# Antibody variants against the head-tail adaptor protein

The target is the head-tail adaptor protein: MNLKPGDMNCRIAISYVQSGRGPLGEPLPEKQVESGKAWAKRELVSGRKVRTLDQQQVVETCLFTVYPGVLVDIDWKITTKNLVYTVRNIDRKTDRIIITGEADGRHDRAGD

The starting antibody Fv, numbered sequentially along each chain: VH: EVQLVESGGGLVQPGGSLKLSCAASGFTFSDYAMNWVRQAPGKGLEWVARILDDLLNYDTYYADSVKDRFTISRDDSKNTAYLQMNNLKTEDTAVYYCARRNEPYGRGLDYWGQGTLVTVSS VL: QTVVTQEPSLTVSPGGTVTLTCGSSTGAVTELNLPNWVQQKPGQAPRGLIGSTSIRASGTPARFSGSLLGGKAALTLSGVQPEDEAEYYCLLRFGNDEVFGGGTKLTVL

A model of the two together, with the target as the first chain:
């Protein structure tokens, strides 16, 4: 299927988590490091309920299609206006990258 | 046409404060991270600060040389970024530029203002 | 502290080809360093040329190309014009921090 620019209407930020150490060698809190932003085609694959330690939560799995050249890897984060997804799979094609993201229903970055 | 216009520069004594503004037009300001970069007379460019857009909660980052003295902020309703500079030192003397970071397509610091001069002198 | 290193000066003839490099004190430069190239002519504000290693900014002539080369970021000018005489700065990202190189003065003779 040819990729149409008009379908690329979901703004995403792509980041990874970096650990660091303070001046005394102590572990610092993890920091998100933005690797880039892109416009993506977002497609919902599934929204299913799962049990967690606290509650029944909806796990949302989406495909994010972006143009080639976007920096992304497994376990990185995709932040949208609504949810933060963890990258579970990456299919790199000649003319596009298809990223499978899974949101766990937590309130880490999504609320502000 | 993309435009960035810095203002608020001037002469200030060491220990003083100054607030710079960067007025933006010609693009959707809220979609872009904004940066301050300075250039001391006869010297190269030095990155000062970055503020992200609302998607990343307006997170801010600073060069070590200005950390805890400078504060970057933005008001998306006014299409304006700001740099509050406190406890100014003579080594802060520079032309201060604002620059847009074109994050959606990775095009870097693509548009710059013309700069505003800050002189810190006794 | 992280140092970003560029050639202090380079000379090229009109129509020639020149490559500017940008190295890091922390090791090989990769795509995660998000190499940026910025041009500044005397008495003028800087303008962006290239971001994310190789992506041209709007209005960047096709004779400018960016790449990674031998563990450094590289800016290649093919078919150099007299108006390309300028200072060229490289900017690299290290986590959330950004560091400019010292700049390369390109002379077109």
């Amino acid at each position: 299927m040819n990729l149409k620019p008009g379908d690329m209407n979901c703004r995403i930020a792509i980041s990874y988590v970096q650990s660091g150490r303070g001046p005394l060698g102590e572990p610092l809190p993890e920091k998100q490091v933005e690797s880039g932003k892109a416009w993506a085609k977002r497609e919902l694959v599934s929204g299913r309920k799962v049990r967690t330690l606290d509650q029944q939560q909806v796990v949302e799995t989406c495909l994010f299609t972006v143009y080639p050249g976007v920096l992304v890897d497994i376990d990185w984060k995709i932040t949208t206006k609504n949810l933060v997804y963890t990258v579970r799979n990456i299919d790199r094609k000649t003319d596009r990258i298809i990223i499978t993201g899974e949101a766990d229903g937590r309130h880490d970055r999504a609320g502000d | 046409e993309v435009q960035l216009v810095e203002s608020g520069g001037g002469l200030v004594q060491p220990g003083g404060s100054l607030k710079l503004s960067c007025a933006a037009s010609g693009f959707t300001f809220s979609d872009y991270a904004m940066n301050w970069v300075r250039q001391a007379p006869g010297k190269g460019l030095e990155w000062v600060a970055r503020i992200l857009d609302d998607l990343l909660n307006y997170d801010t980052y600073y060069a070590d040389s200005v950390k805890d003295r400078f504060t970057i902020s933005r008001d998306d309703s006014k299409n304006t970024a700001y740099l509050q500079m406190n406890n100014l030192k003579t080594e802060d003397t520079a032309v201060y530029y604002c620059a847009r970071r074109n994050e959606p397509y990775g095009r870097g610091l693509d548009y710059w203002g013309q700069g505003t001069l800050v002189t810190v002198s006794s | 502290q992280t140092v970003v290193t560029q050639e202090p000066s380079l000379t090229v003839s009109p129509g020639g080809t020149v490559t500017l490099t940008c190295g890091s004190s922390t090791g090989a430069v990769t795509e995660l360093n998000l190499p940026n190239w910025v041009q500044q002519k005397p008495g003028q504000a800087p303008r962006g040329l290239i971001g994310s290693t190789s992506i041209r900014a709007s209005g960047t002539p096709a004779r400018f190309s960016g790449s990674l080369l031998g563990g450094k970021a590289a800016l290649t000018l093919s078919g150099v014009q007299p108006e390309d005489e300028a200072e060229y700065y490289c900017l690299l990202r290290f986590g959330n921090d950004e560091v400019f190189g010292g700049g390369t003065k390109l002379t077109v003779l």

All structures and binding outcomes described here are computed predictions, not measurements.

1. What happens with heavy Leu55→Pro/Tyr105→Leu, in CDR-H2 and CDR-H3? The pair is predicted to be severely damaging, so the starting design remains the parent. Heavy Leu55 normally lies against target Arg11, Ile12 and Thr79 through Lys81, while heavy Tyr105 meets target Trp39. The variant cannot be placed reliably on the target. Proline may distort its loop, but neither substitution can be blamed alone.

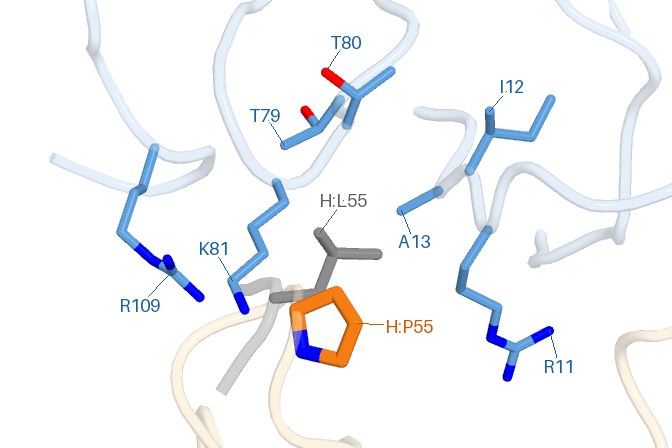
Heavy Leu55→Pro, with the old side chain gray, the new one orange, and target residues including Arg11, Ile12 and Thr80 blue. Throughout, dashed lines are the polar contacts of just the one model drawn; some don't hold up in repeat predictions, and the text doesn't count them.

2. Does exchanging one positive side chain for another, light Arg93→Lys in CDR-L3, matter? It is expected to help, and this variant becomes the parent. Both residues hydrogen-bond to the backbone of target Glu34, so that bond does not explain the gain. Elsewhere, heavy Pro104 reaches target Lys37 and light Leu34 reaches target Ser35, while heavy Tyr105 leaves target Trp39, suggesting that the interface settles differently.

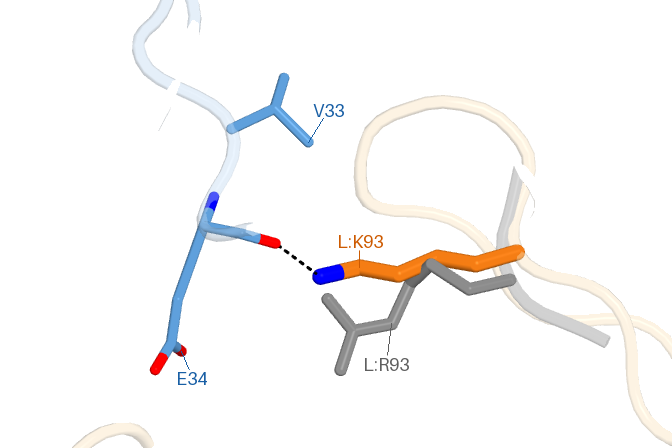
Light Arg93→Lys beside target Val33 and Glu34.

3. What about reversing a charge in CDR-L1, with light Glu31→Arg? This is expected to hurt badly, and the parent stays. Arginine keeps the contact with target Leu71 and adds a hydrogen bond to the backbone of target Gly69. However, heavy Pro104 loses target Lys37, and light Asn96 no longer rests on target Val33. The new bond may come at the expense of the wider fit.

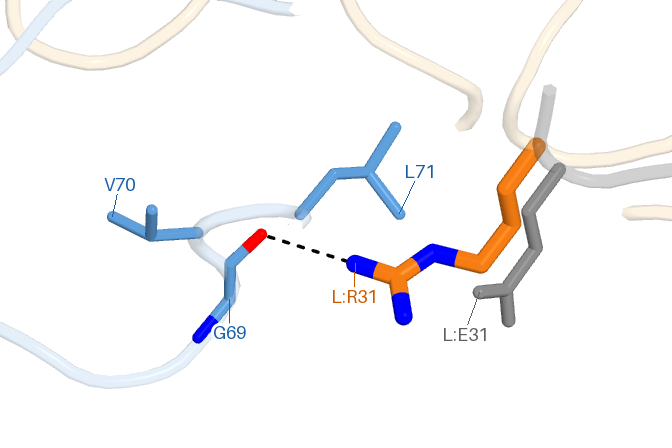
Light Glu31→Arg with target Gly69, Val70 and Leu71.

4. How do added aromatic rings fare, with heavy Ala33→Tyr/Arg107→Tyr in CDR-H1 and CDR-H3? They are predicted to be advantageous, and both are carried forward. Neither old residue holds a steady contact. Now heavy Tyr33 lies against target Glu34 and Lys37, and heavy Tyr107 covers target Glu34 through Gly36, hydrogen-bonding to the glutamate. That same glutamate gains a salt bridge from heavy Arg50 and contact with heavy Leu52. A broad ring with a polar tip plausibly suits this strand, though the credit belongs to the pair.

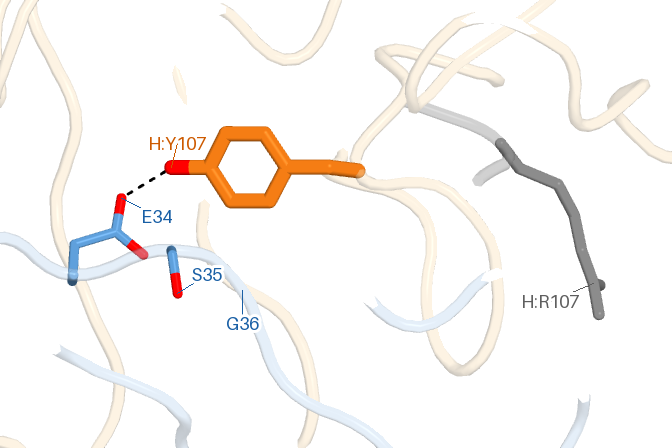
Heavy Arg107→Tyr by target Glu34, Ser35 and Gly36, with the old binder laid onto the new pose.

5. What does shortening a CDR-H2 side chain, heavy Leu56→Val, do? It is predicted to be tolerated, without a gain, so leucine stays. Valine still touches target Thr79 but misses Ala13. Heavy Tyr61 picks up target Glu34 as heavy Tyr33 lets it go, and heavy Asp31 loses its salt bridge to target Arg11. The interface appears able to absorb this rearrangement.

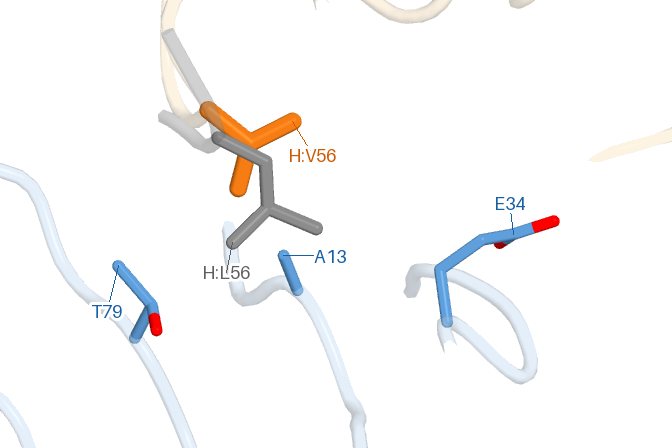
Heavy Leu56→Val near target Ala13, Glu34 and Thr79.

6. What follows from heavy Leu52→Asn/light Ser52→Thr, one in each chain's second CDR? The combination is expected to hurt and is set aside. Heavy Leu52 rests against target Glu34, whereas asparagine finds no lasting partner, and heavy Arg50 loses its salt bridge to that glutamate. Light position 52 only grazes target Gly69 either way. Losing leucine's nonpolar support therefore seems the likelier cause, though it is not isolated.

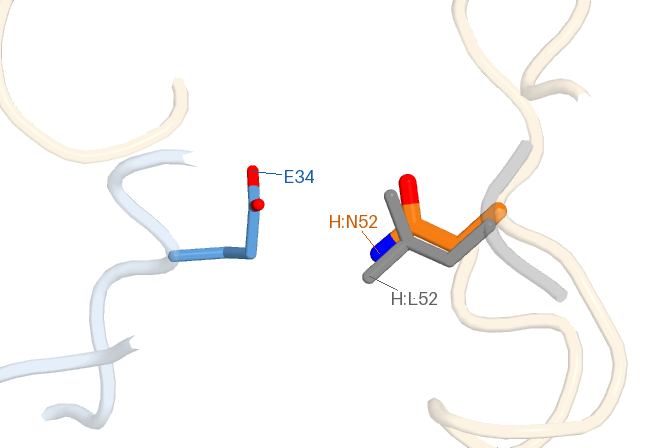
Heavy Leu52→Asn next to target Glu34.

7. Where does a change to neighbors in CDR-H3, heavy Glu103→Trp/Pro104→Arg, lead? The pair is expected to help, and both enter the parent. Heavy Glu103 touches only target Lys37, but tryptophan spreads across target Arg11, Lys37, Ala38 and Trp39. Heavy Arg104 makes no steady contact, giving up proline's hold on target Ala38 and Trp39. An indole can lie well against aromatic and long cationic side chains, but removing proline may also matter by reshaping the loop.

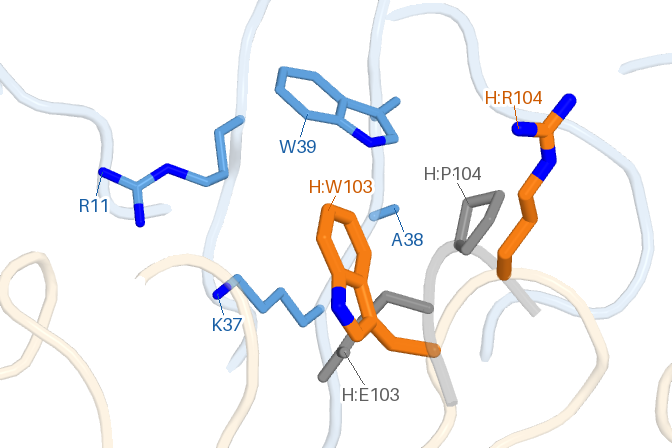
Heavy Glu103→Trp/Pro104→Arg with target Arg11, Lys37, Ala38 and Trp39.

8. Does light Leu34→Gln/Ala57→Ile, in CDR-L1 and CDR-L2, shift the balance? Little difference is expected, and the parent stands. Light Gln34 keeps leucine's contact with target Leu71 and replaces packing against target Ser35 with a hydrogen bond to its backbone, perhaps an even trade. Light position 57 has no stable target contact in either form.

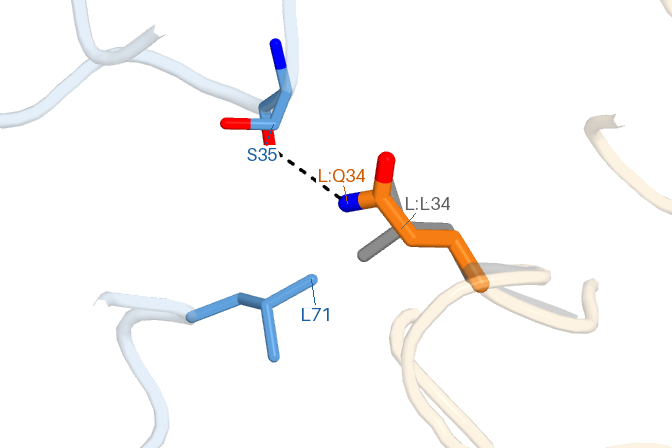
Light Leu34→Gln alongside target Ser35 and Leu71.

9. What if the CDR-H3 ring is made smaller, with heavy Trp103→Tyr? The substitution is predicted to be tolerated but no better, so it is not adopted. Tyrosine keeps target Lys37 and Trp39 while giving up Arg11 and Ala38. A new hydrogen bond to target Trp39 may make up for the reduced coverage.

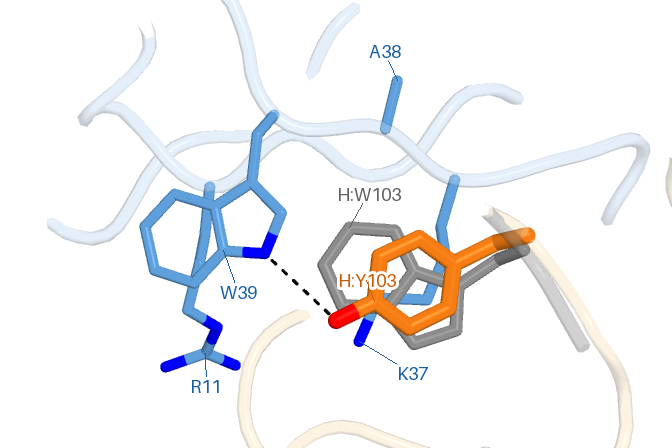
Heavy Trp103→Tyr near target Arg11, Lys37, Ala38 and Trp39.

10. And what of heavy Tyr32→His/Trp103→Asp, which alters CDR-H1 and removes that ring altogether? This too is predicted to be tolerated, leaving the parent unchanged. Heavy His32 loses tyrosine's faint touch on target Lys37. Heavy Asp103 contacts that lysine and hydrogen-bonds to target Trp39, while heavy Asp31 also reaches target Trp39 and light Ser52 bonds to the backbone of target Gly69. Polar contacts can apparently stand in for aromatic bulk here.

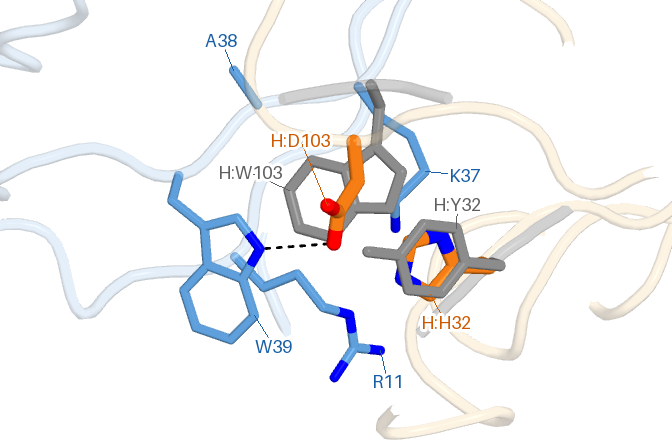
Heavy Tyr32→His/Trp103→Asp with target Arg11, Lys37, Ala38 and Trp39.

11. How does the antibody respond to new charges in CDR-H1 and CDR-H2, heavy Tyr33→Lys/Asn57→Glu? They are predicted to be highly damaging, and neither is kept. In the parent, heavy Tyr33 lies against target Glu34 and Lys37, and heavy Asn57 just brushes target Ala110 and Gly111. No dependable bound structure emerges for the variant, so repulsion between the new lysine and target Lys37 is only a possibility, and either substitution could be responsible.

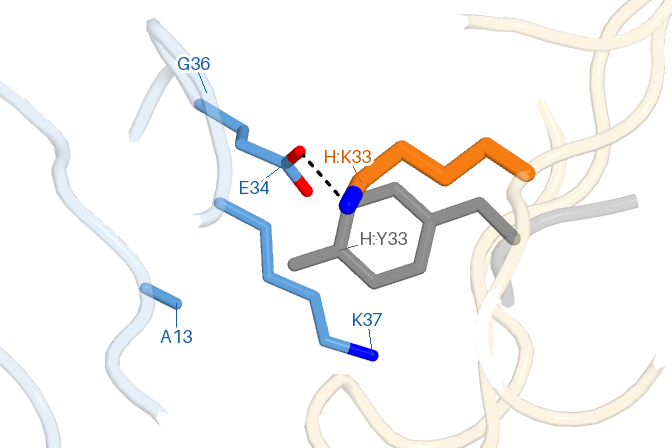
Heavy Tyr33→Lys among target Ala13, Glu34, Gly36 and Lys37.

12. What comes of replacing the adjacent CDR-H2 leucines, heavy Leu55→Ile/Leu56→His? The change is expected to hurt greatly, so both leucines remain. Heavy Ile55 keeps target Arg11 and picks up Thr79, but loses Ile12, Ala13, Thr80 and Lys81. Heavy His56 retains target Ala13 while losing Glu34 and Thr79. Earlier branching at one position and a polar ring at the other may fit this surface poorly, though their effects cannot be separated.

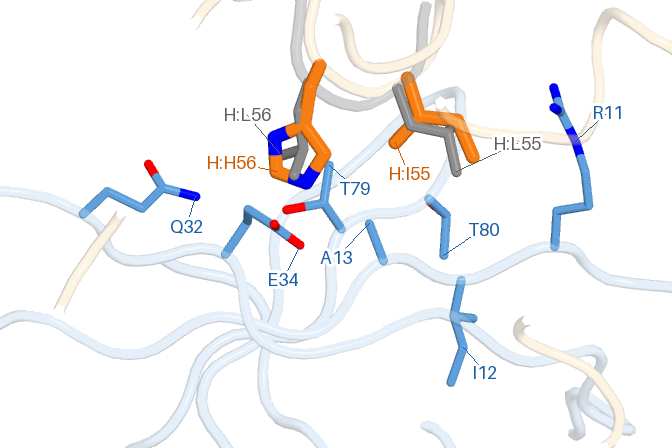
Heavy Leu55→Ile/Leu56→His with target residues including Arg11, Ile12, Ala13 and Thr79.

13. Do charge-preserving swaps in CDR-L1 and CDR-L3, light Glu31→Asp/Lys93→Arg, make a difference? They are expected neither to help nor to hurt, and the parent is retained. Either acid at light position 31 merely skims target Leu71. Light Arg93 reproduces lysine's packing, salt bridge and backbone hydrogen bond with target Glu34. Lysine's advantage in round 2 may thus depend on the surrounding residues.

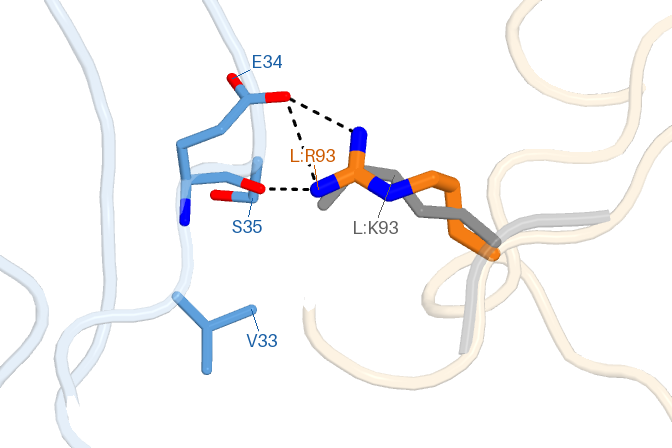
Light Lys93→Arg beside target Val33, Glu34 and Ser35.

14. What does an acid in CDR-H1, heavy Tyr32→Glu, bring? It is predicted to be damaging and is dropped. Tyrosine's marginal contact with target Lys37 disappears, no salt bridge replaces it, and heavy Trp103 loses target Arg11. Since histidine is tolerated in round 10 without a steady contact, a ring here may serve mainly to support neighboring antibody residues.

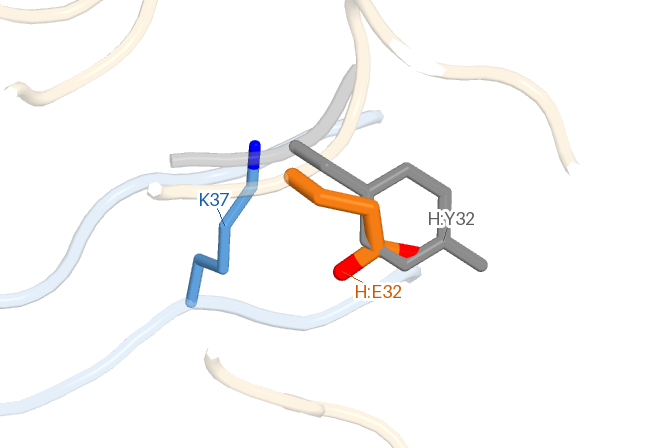
Heavy Tyr32→Glu near target Lys37.

15. What if two starting residues return, through heavy Tyr33→Ala/light Lys93→Arg? The pair is predicted to be tolerated, though it does not displace the parent. Alanine gives up the ring's contacts with target Glu34 and Lys37, and heavy Tyr107 loses its hydrogen bond to that glutamate. Light Arg93 preserves the salt bridge and backbone bond there. Heavy Tyr33 thus looks dispensable in this setting, which hints that heavy Tyr107 matters more in round 4.

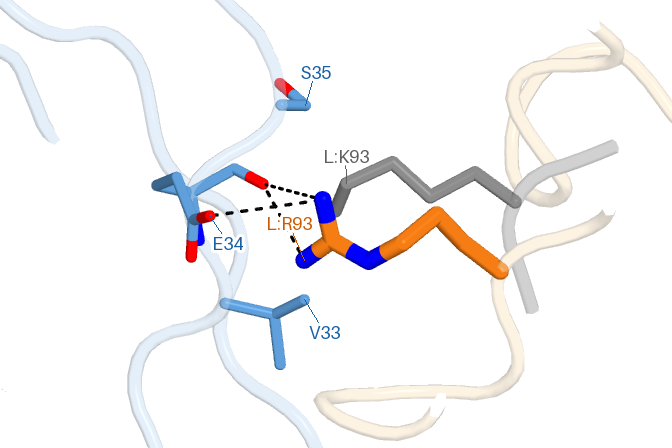
Light Lys93→Arg with target Val33, Glu34 and Ser35.

16. How does heavy Trp103→Ile/light Pro35→Ala, in CDR-H3 and CDR-L1, compare? It is expected to hurt, and the parent holds. Isoleucine touches target Lys37 and Trp39, but lacks both tryptophan's reach and the hydrogen bond made by tyrosine or aspartate. That could explain the loss, although light position 35, with no steady contact in either form, might act through loop shape.

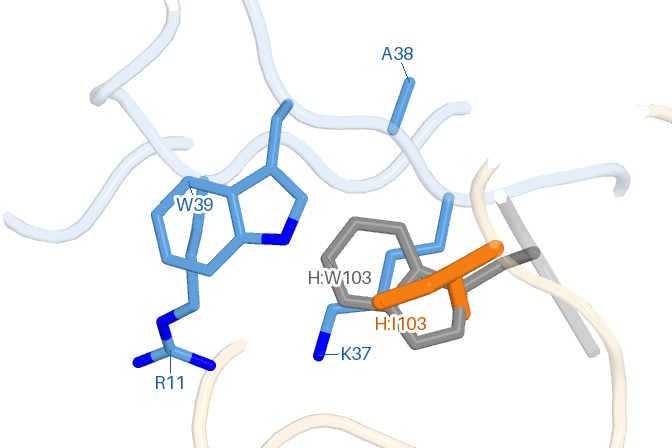
Heavy Trp103→Ile near target Arg11, Lys37, Ala38 and Trp39.

The best design overall is the parent formed in round 7, which is predicted to bind far better than the start. It carries heavy Ala33→Tyr/Glu103→Trp/Pro104→Arg/Arg107→Tyr and light Arg93→Lys.

Its sequence is: VH: EVQLVESGGGLVQPGGSLKLSCAASGFTFSDYYMNWVRQAPGKGLEWVARILDDLLNYDTYYADSVKDRFTISRDDSKNTAYLQMNNLKTEDTAVYYCARRNWRYGYGLDYWGQGTLVTVSS VL: QTVVTQEPSLTVSPGGTVTLTCGSSTGAVTELNLPNWVQQKPGQAPRGLIGSTSIRASGTPARFSGSLLGGKAALTLSGVQPEDEAEYYCLLKFGNDEVFGGGTKLTVL

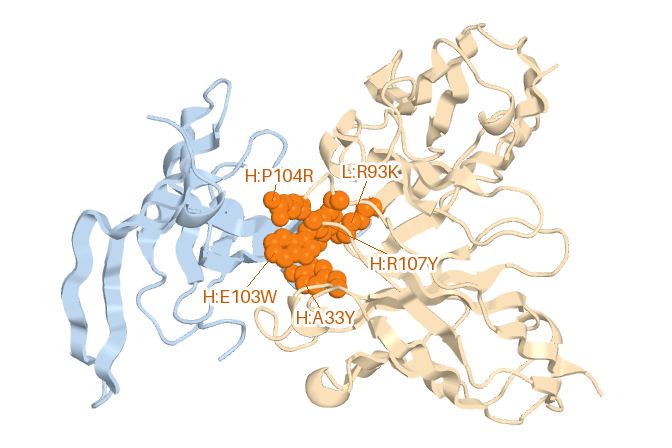
The whole final complex, with the target pale blue, the binder pale orange and the side chains that differ from the start as orange spheres.

What, then, does this target want from a binder? The predictions favor close coverage of the target strand from Glu34 to Trp39. Around target Glu34, that means tyrosine at heavy 107, leucine at heavy 52, and positive charges from heavy Arg50 and a lysine or arginine at light 93. Near target Lys37 and Trp39, heavy 103 does best with a broad ring or a side chain that can hydrogen-bond. Beside this strand, heavy Asp31, Asp53 and Asp54 pair with target Arg11, while leucine at heavy 55 and leucine or valine at heavy 56 cover the surface around target Ile12 and Thr79.

The predictions argue most directly against arginine at light 31 and glutamate at heavy 32. From paired substitutions, and so less certainly, they also discourage replacing heavy Leu55, putting asparagine at heavy 52 or isoleucine at heavy 103, and combining lysine at heavy 33 with glutamate at heavy 57.